Antibody swaps against a Bacillus MarR family regulator

The target is a MarR family transcriptional regulator from Bacillus: MENKKSIEFLSDYSWKGKDREQIIQEMELEDYEQKYLDQAMQELVAEGKYTGYHLDRRILLLIDMHEDEDDFDEDDVVYIR

The starting antibody Fv, numbered sequentially along each chain: VH: QVQLQESGPGLVKPSETLSLTCTVSGFSMKGAFWHWVRQAPGKGLEWLGVILPGGHKFYNTPFTSRLTISVDTSKNQFSLKLSSVTAADTAVYYCAREARDTIDHWGQGTLVTVSS VL: EIVLTQSPDFQSVTPKEKVTITCRASQSVDDSLHWYQQKPDQSPKLLIKHASQSVSGIPSRFSGSGSGTDFTLTINSLEAEDAATYYCQQDGSLPLTFGQGTKLEIK

Structure prediction before any mutation:
Amino acid sequence: MENKKSIEFLSDYSWKGKDREQIIQEMELEDYEQKYLDQAMQELVAEGKYTGYHLDRRILLLIDMHEDEDDFDEDDVVYIR
Amino acid sequence: QVQLQESGPGLVKPSETLSLTCTVSGFSMKGAFWHWVRQAPGKGLEWLGVILPGGHKFYNTPFTSRLTISVDTSKNQFSLKLSSVTAADTAVYYCAREARDTIDHWGQGTLVTVSS
Amino acid sequence: EIVLTQSPDFQSVTPKEKVTITCRASQSVDDSLHWYQQKPDQSPKLLIKHASQSVSGIPSRFSGSGSGTDFTLTINSLEAEDAATYYCQQDGSLPLTFGQGTKLEIK
């Protein structure tokens, strides 16, 4: 599975004040990521964090905590541009 | 009590591969980010990269061609390999745990010297 | 890459005095900035997280302030044991970066 968002985009993107559908479209979230979006947003709002970087990392963390790790991405390197 | 301990050879020859293991005790590796950071003698801290137990990784740009970080959750360990080393890679290497978007635990550090 | 510039690089200080160390980020990191203490031959230790939040086990004389690009670590009444190098670190974007460090010595 390819990394579908650049690190530069994620660091510059703000989801503050945007609704769920706008975030899904703008961050190009897949179905398996959308499963954790509401929980990630709720946690990050309480923490005052609104960048695409923090949201992407929180979704990855929640996937890691709750999914079978053996089914993860074969290409496991995500480069900083 | 969470503890991280780096282990591996303290001396590596130029052009060879530096290989280190971090052993984590008192803590499950799931639900956290696991970092490698280094510090050249008398210099500041340099972030190398991070891994999630599920295998997702992020490497700092200068290291993308030489660095491999891996995790073995059954042993509660994660590791670092840095290929084609030079004297510029001489440093104290730290493993570290990130929880809640903050690195809150560091290993003791291990000095790796690259010398003929 | 976000560059963190600390000031001063070095300061020699008398015990009981107030010490202020600054960190300036080249771009906004909101409150995603943390402070670490590193004593000689030891690993870094987290002092302040998310710009201004206290950390369990850290003396109350350490405090942090700021947001965006300008951040300050304050030691309100310096103790001899506070001689160390202090680093700011940001995680508002990748790569994670550290300031160059501020070394404090006791007069």
């Amino acid at each position: 599975m390819e990394n579908k968002k650049s690190i530069e985009f994620l660091s510059d993107y703000s989801w503050k004040g945007k609704d769920r559908e706008q975030i899904i479209q703008e961050m190009e979230l897949e179905d398996y990521e959308q499963k954790y979006l509401d929980q990630a947003m709720q946690e990050l709002v309480a923490e005052g964090k609104y960048t695409g970087y923090h949201l992407d990392r929180r979704i990855l963390l929640l996937i890691d905590m709750h999914e079978d790790e053996d089914d993860f991405d074969e290409d496991d390197v995500v480069y900083i541009r | 009590q969470v503890q991280l301990q780096e282990s591996g050879p303290g001396l590596v020859k130029p052009s060879e591969t530096l290989s280190l293991t971090c052993t984590v005790s008192g803590f499950s590796m799931k639900g956290a980010f696991w970092h490698w950071v280094r510090q050249a003698p008398g210099k500041g801290l340099e972030w190398l990269g991070v891994i999630l137990p599920g295998g997702h990784k992020f490497y700092n740009t200068p290291f993308t061609s030489r660095l491999t970080i891996s995790v073995d959750t059954s042993k509660n360990q994660f590791s670092l390999k840095l290929s084609s080393v030079t004297a510029a890679d001489t440093a104290v290497y730290y493993c570290a745990r990130e929880a809640r978007d903050t690195i809150d635990h560091w290993g003791q550090g291990t000095l790796v010297t690259v010398s003929s | 890459e976000i560059v963190l510039t600390q000031s001063p690089d070095f300061q020699s200080v008398t015990p009981k005095e107030k010490v202020t160390i600054t960190c300036r980020a080249s771009q906004s990191v909101d409150d995603s900035l943390h402070w670490y203490q590193q004593k000689p031959d030891q690993s870094p230790k987290l002092l302040i997280k998310h710009a201004s939040q206290s950390v369990s086990g850290i003396p109350s004389r350490f405090s942090g302030s700021g947001s965006g690009t300008d951040f300050t670590l304050t030691i309100n009444s310096l103790e001899a044991e506070d001689a160390a190098t202090y680093y700011c670190q940001q995680d508002g974007s990748l790569p994670l970066t550290f300031g160059q460090g501020t070394k404090l010595e006791i007069k």

All structures and effects on binding described here are computed predictions rather than measurements.

Is VH L52R with VL L94I/L96D predicted to be beneficial, detrimental or neutral? Strongly detrimental. In the starting design, VH L52 rests against target L60 and D64, VL L94 against target I7, Y53 and I80, and VL L96 grazes target Y53. The variant cannot be placed reliably. New charges may suit these largely hydrophobic contacts poorly, but no single swap can be blamed. The starting design remains the parent sequence, on which the next trial builds.

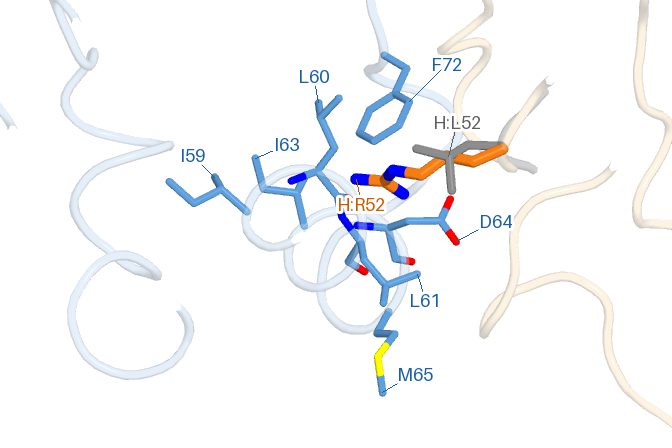
VH L52R overlaid on the parent pose near target L60 and D64, with the old side chain gray, the new one orange and target residues blue. Dashes in these pictures mark polar contacts in a single prediction; some don't hold up in repeat predictions, and the text doesn't count them.

Does VH G55N make this a weaker binder? No, predicted binding is about unchanged. The glycine brushes target F72, whereas asparagine brushes target E74, D75 and V77. VH G54 loses its backbone hydrogen bond to target D64, and VH K57 and F58 stop packing against target V77 and L60, respectively. The contacts do not explain why this costs so little. The swap is not kept.

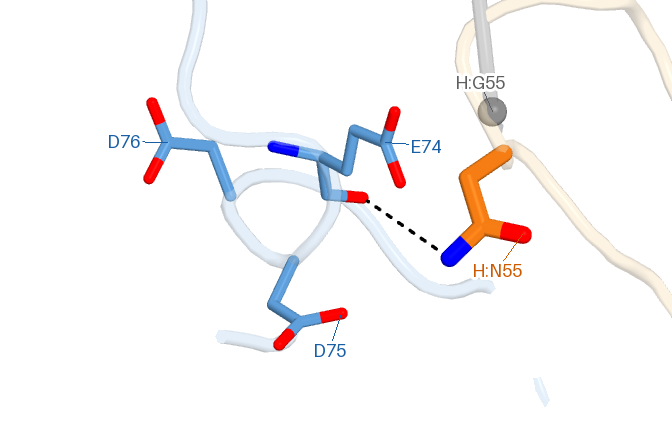
VH G55N beside target E74, D75 and D76.

Is VL D91R good or bad for binding? Very bad, by prediction. VL D91 hydrogen-bonds to target H54 through its backbone, and the variant has no dependable pose. Arginine has the same backbone groups, so the trouble may be its bulk or its positive charge near target R57. The parent sequence stands.

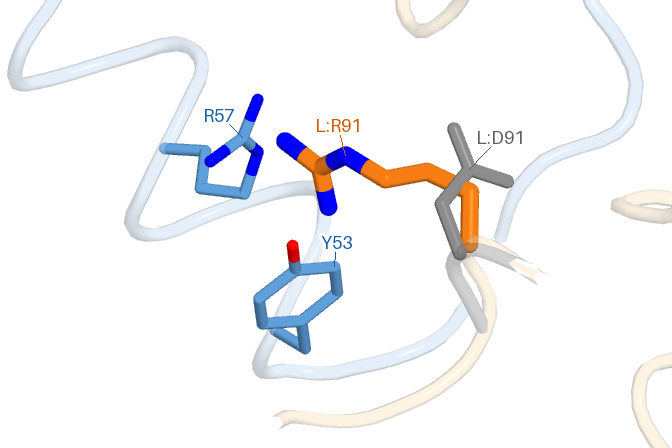
VL D91R overlaid on the parent pose near target Y53 and R57.

What is VH G31Y/F58M/E98T likely to do to binding? It is predicted to diminish it greatly. In the parent, the VH G31 backbone hydrogen-bonds to target D64, VH F58 lies against target L60 and V78, and VH E98 forms a salt bridge with target R57. Threonine cannot supply that charge pairing, a plausible cost, but the swaps come together and their new contacts are uncertain. All are dropped.

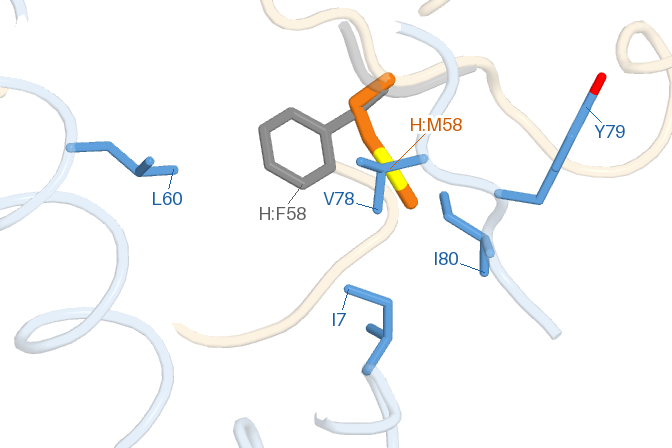
VH F58M overlaid on the parent pose near target L60, V78 and I80.

After VH F58N with VL Q53R/L94Q, does the antibody bind more or less avidly? More avidly, the prediction suggests. VL Q53 has no stable contact, while arginine reaches target E47 and hydrogen-bonds to its backbone. Glutamine at VL 94 gives up leucine's contact with target I80 but still packs against target I7 and Y53, adding a hydrogen bond to the tyrosine. VH 58 trades packing against target L60 and V78 for glancing contact with target I7 and R81. The new hydrogen bonds may help, though credit belongs to the set, which becomes the parent sequence.

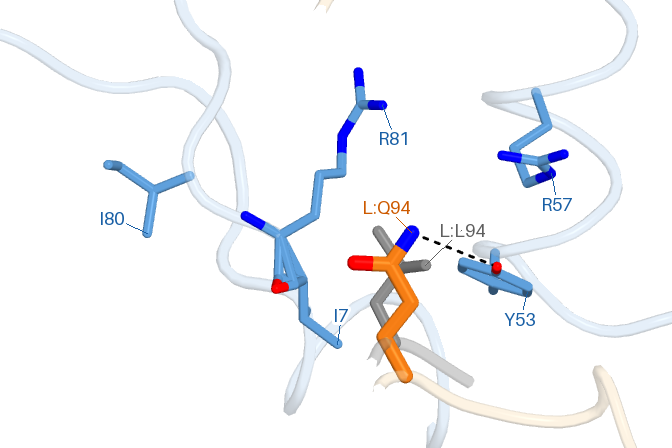
VL L94Q among target I7, Y53 and I80.

Which label fits the predicted effect of VH G54A/G55N/R100K: beneficial, detrimental or neutral? Detrimental. VH R100 forms a salt bridge with target E43 and lies along target R58 despite their like charges; lysine only skims R58. VH 54 goes from grazing target D64 to a backbone hydrogen bond with it, VH 55 still has no stable partner, and VH H56 leaves target R81. Losing arginine's reach and flat guanidinium group may outweigh the added bond. None is kept.

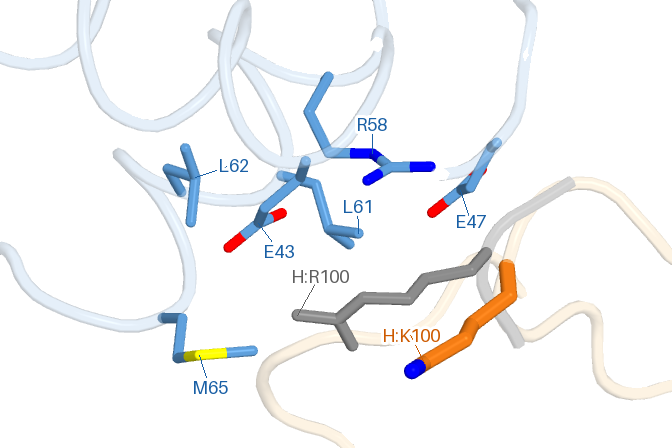
VH R100K near target E43, E47 and R58.

Does VH G54R/N58F/R100E weaken binding? Yes, predicted binding is weaker. Arginine at VH 54 packs against target D64, E67 and F72, where glycine only grazes D64, and phenylalanine at VH 58 replaces light contacts with packing against target L60 and R81. However, glutamate at VH 100 loses target E43 and R58, perhaps repelled by the former. VH H56 also leaves target R81, and VL Q94 loses its hydrogen bond to target Y53. The parent sequence is unchanged.

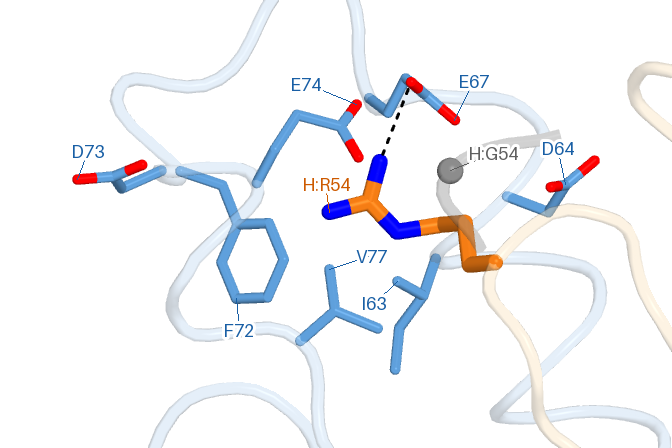
VH G54R near target D64, E67 and F72.

Is VH N58F alone good or bad for binding? Bad, as modelled. Asparagine only brushes target I7 and R81, yet restoring the original phenylalanine leaves no trustworthy pose. This trial isolates the position and suggests that asparagine is preferable in the current background, although its sparse contacts do not show why. VH N58 stays.

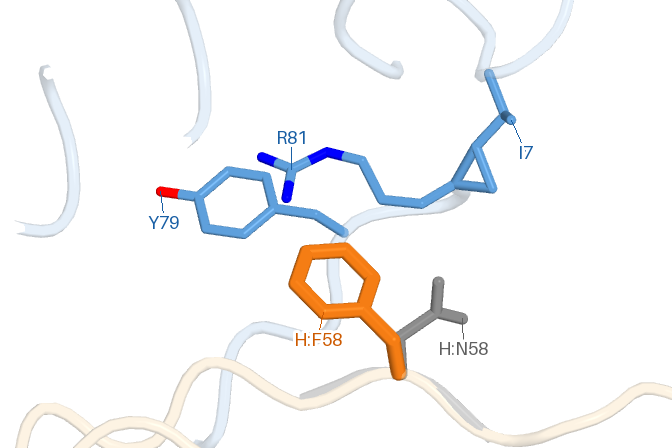
VH N58F overlaid on the parent pose near target I7, Y79 and R81.

What is VH P53S with VL G92T/S93N likely to do to binding? It is expected to enhance it. Proline at VH 53 merely rests against target D64, whereas serine hydrogen-bonds to it through backbone and side chain, offering donors that proline lacks. VL 92 goes from skimming target S11, Y53 and H54 to packing against H54. VL 93 keeps its hydrogen bond to target S11 and adds packing there. VH H56 loses target R81, but the combined gains seem to outweigh that, and all these swaps enter the parent sequence.

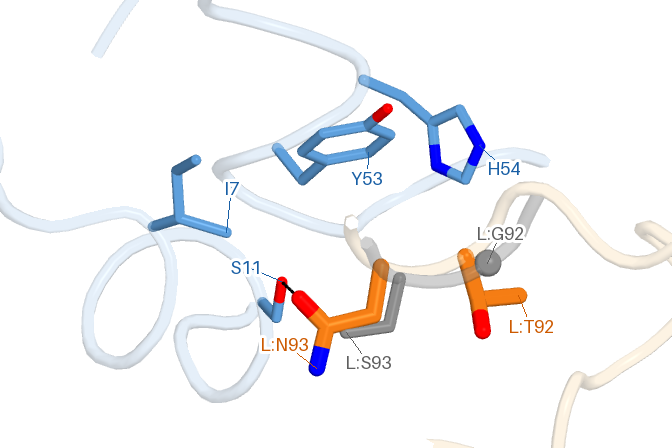
VL G92T/S93N near target S11, Y53 and H54.

After VH D101W, is binding more or less avid? Far less avid, by prediction. Although near target E47, the aspartate forms salt bridges with target K49, R57 and R58 and lies against target H54. Tryptophan packs against target L44, K49, H54, R57 and R58 and hydrogen-bonds to E47, but carries no charge. VH R100 also shifts from target E43 and R58 to E47, and VH L52 leaves target D64. Broad packing is apparently a poor substitute for charge pairing in this basic patch, and the swap is discarded.

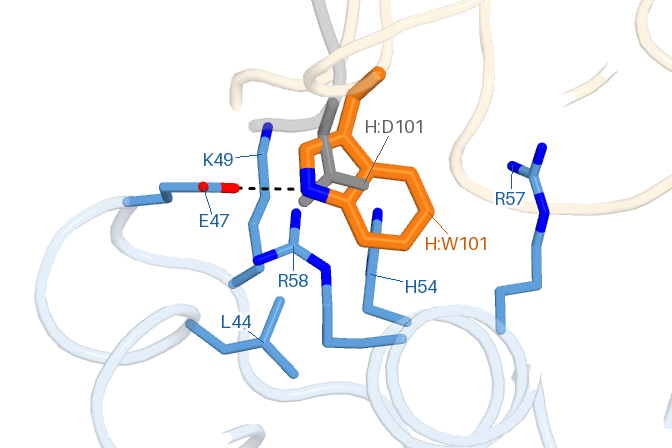
VH D101W among target E47, K49, H54, R57 and R58.

Is VH R100E/D101E with VL Q94R expected to be beneficial, detrimental or neutral? Detrimental. VH 100 again loses target E43 and R58. Glutamate at VH 101 keeps the salt bridges to target K49 and R58 but not R57, hinting that length matters as well as charge. VL 94 abandons target I7 and Y53 to hydrogen-bond with the backbone of target I80 and R81. VH N58 gains a bond to the target I80 backbone, while VL D91 loses its bond to target H54. The parent sequence stands.

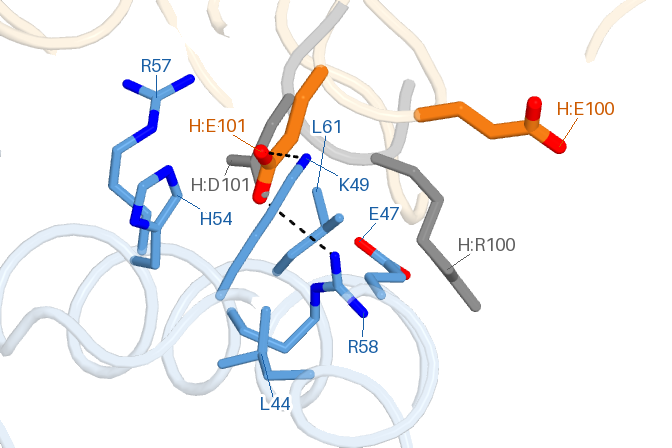
VH R100E/D101E near target K49, R57 and R58.

Does VH V50N/D101I with VL Q94V make a weaker binder? Yes, weaker in the prediction. Isoleucine at VH 101 packs against target K49 and H54 without aspartate's salt bridges. Valine at VL 94 still meets target I7 and Y53 but cannot make glutamine's hydrogen bond. VH 50, previously without a stable contact, just reaches target R57, and VH R100 stops packing against target R58. The lost polar interactions are a plausible cause, and the swaps are dropped.

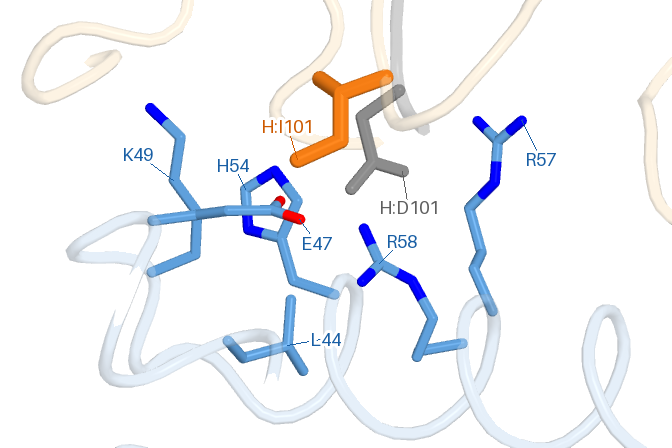
VH D101I among target K49, H54, R57 and R58.

Is VH R100Y with VL D31Q/D91P good or bad for binding? The computed effect is bad. Tyrosine at VH 100 preserves packing against target R58 but forfeits the salt bridge to target E43. Proline at VL 91 loses the backbone hydrogen bond to target H54 and only grazes target Y53, while VL 31 loses its faint contact with target E47. VL H50 also loses a hydrogen bond to target K49, and VL N93 and Q94 lose packing against target S11 and I7, respectively. The cost may be spread across these losses, and nothing is carried forward.

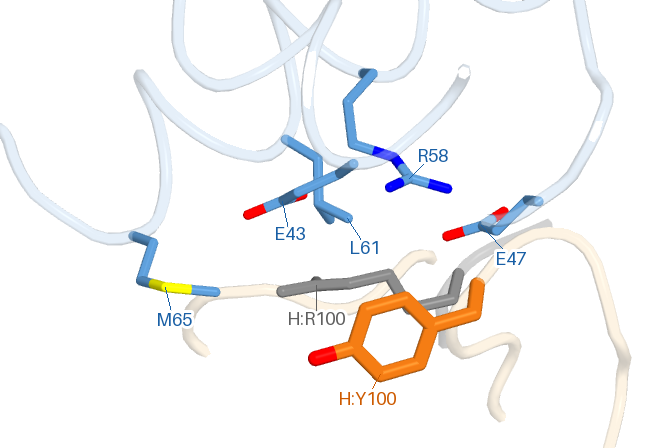
VH R100Y near target E43 and R58.

What is VH F33G likely to do to binding? It is predicted to diminish it sharply. The phenylalanine ring sits against target R57 and L61, and without it no reliable pose emerges. Glycine removes that packing surface and makes the loop more flexible, so the ring probably helps seat the antibody on this helix. VH F33 stays.

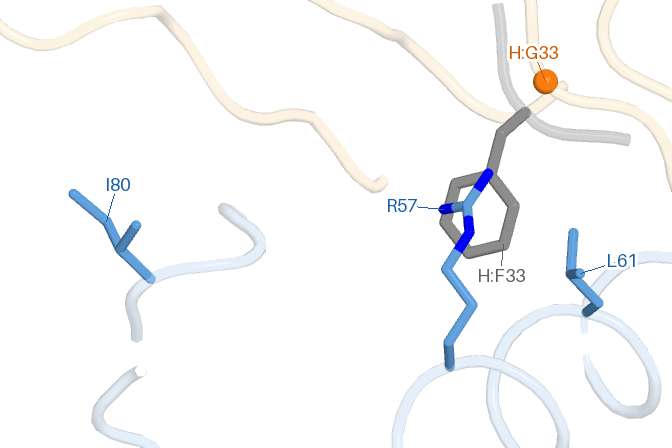
VH F33G overlaid on the parent pose near target R57 and L61.

After VH L52P, does the antibody bind more or less avidly? Much less avidly, the modelling suggests. Leucine covers target L60 and D64, while the proline variant's placement is uncertain. Proline has less reach and may distort the loop. Together with the earlier trial containing VH L52R, this is consistent with a need for leucine's hydrophobic shape, and leucine is retained.

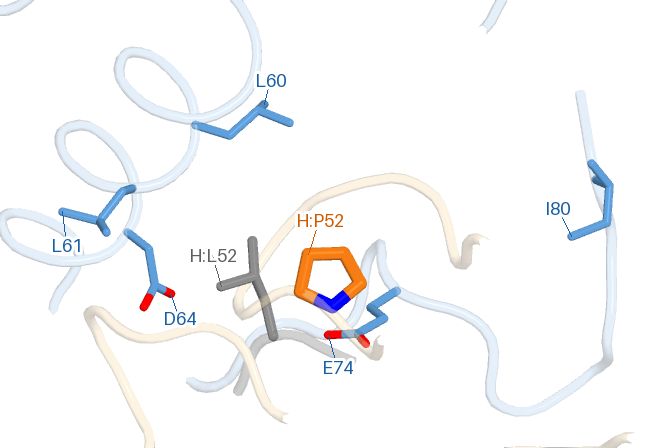
VH L52P overlaid on the parent pose near target L60, L61 and D64.

Which label suits the predicted effect of VH S53N: beneficial, detrimental or neutral? Beneficial. Serine hydrogen-bonds to target D64, whereas asparagine makes only slight contact with it, so the contacts do not explain the gain. This also cautions against crediting serine's hydrogen bonds for the earlier improvement. VH N53 joins the parent sequence.

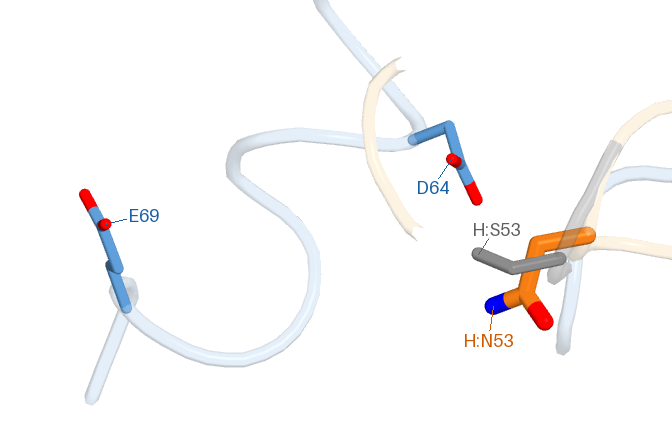
VH S53N near target D64 and E69.

Does VL H50D make this a weaker binder? No, it is predicted to be a stronger one. In the current parent, histidine only skims target K49, while aspartate forms a salt bridge with it. VL T92 also regains packing against target H54. A negative charge probably suits this edge of the basic patch that VH D101 already engages. The swap is kept.

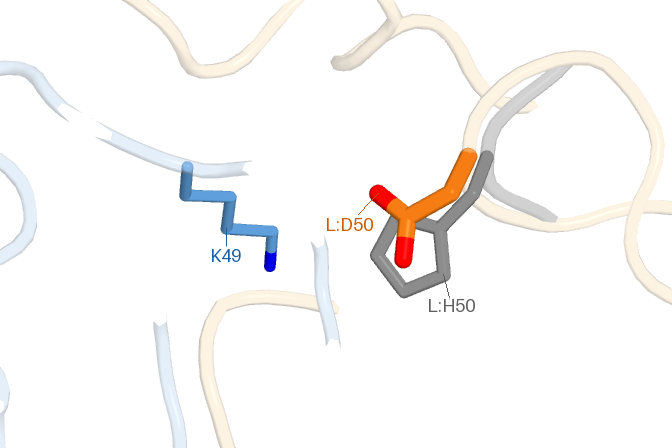
VL H50D beside target K49.

The best design overall carries VH P53N/F58N and VL H50D/Q53R/G92T/S93N/L94Q, and is predicted to bind far better than the start, with a confidently modelled interface: VH: QVQLQESGPGLVKPSETLSLTCTVSGFSMKGAFWHWVRQAPGKGLEWLGVILNGGHKNYNTPFTSRLTISVDTSKNQFSLKLSSVTAADTAVYYCAREARDTIDHWGQGTLVTVSS VL: EIVLTQSPDFQSVTPKEKVTITCRASQSVDDSLHWYQQKPDQSPKLLIKDASRSVSGIPSRFSGSGSGTDFTLTINSLEAEDAATYYCQQDTNQPLTFGQGTKLEIK

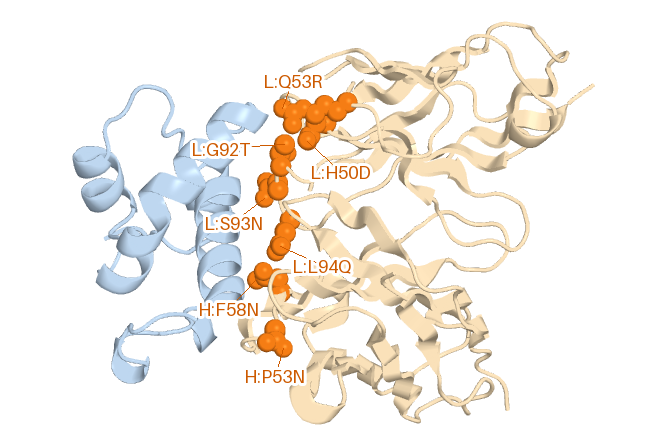
The whole final complex, with the target pale blue, the binder pale orange and side chains that differ from the start as orange spheres.

The predictions favor acidic side chains facing the target's basic patch: VH D101 for target K49, R57 and R58, VH E98 for target R57, and VL D50 for target K49. Beside that patch they favor arginines, with VH R100 reaching target E43 and VL R53 the backbone of target E47, though neither is tested alone. Along the helix bearing target L60 and L61, they favor an aromatic ring at VH 33 and leucine at VH 52, with the VH G31 backbone bonding to target D64.

Around target S11, Y53 and H54, the favored design combines packing and hydrogen bonds from polar VL D91, T92, N93 and Q94. Asparagine is preferred at VH 53 and 58 for reasons the contacts leave open. The predictions argue against trading VH D101 for hydrophobic bulk, removing the VH F33 ring, or placing proline at VH 52 or arginine at VL 91. Where added packing comes at the expense of the salt bridges at VH 100 or 101, predicted binding falls.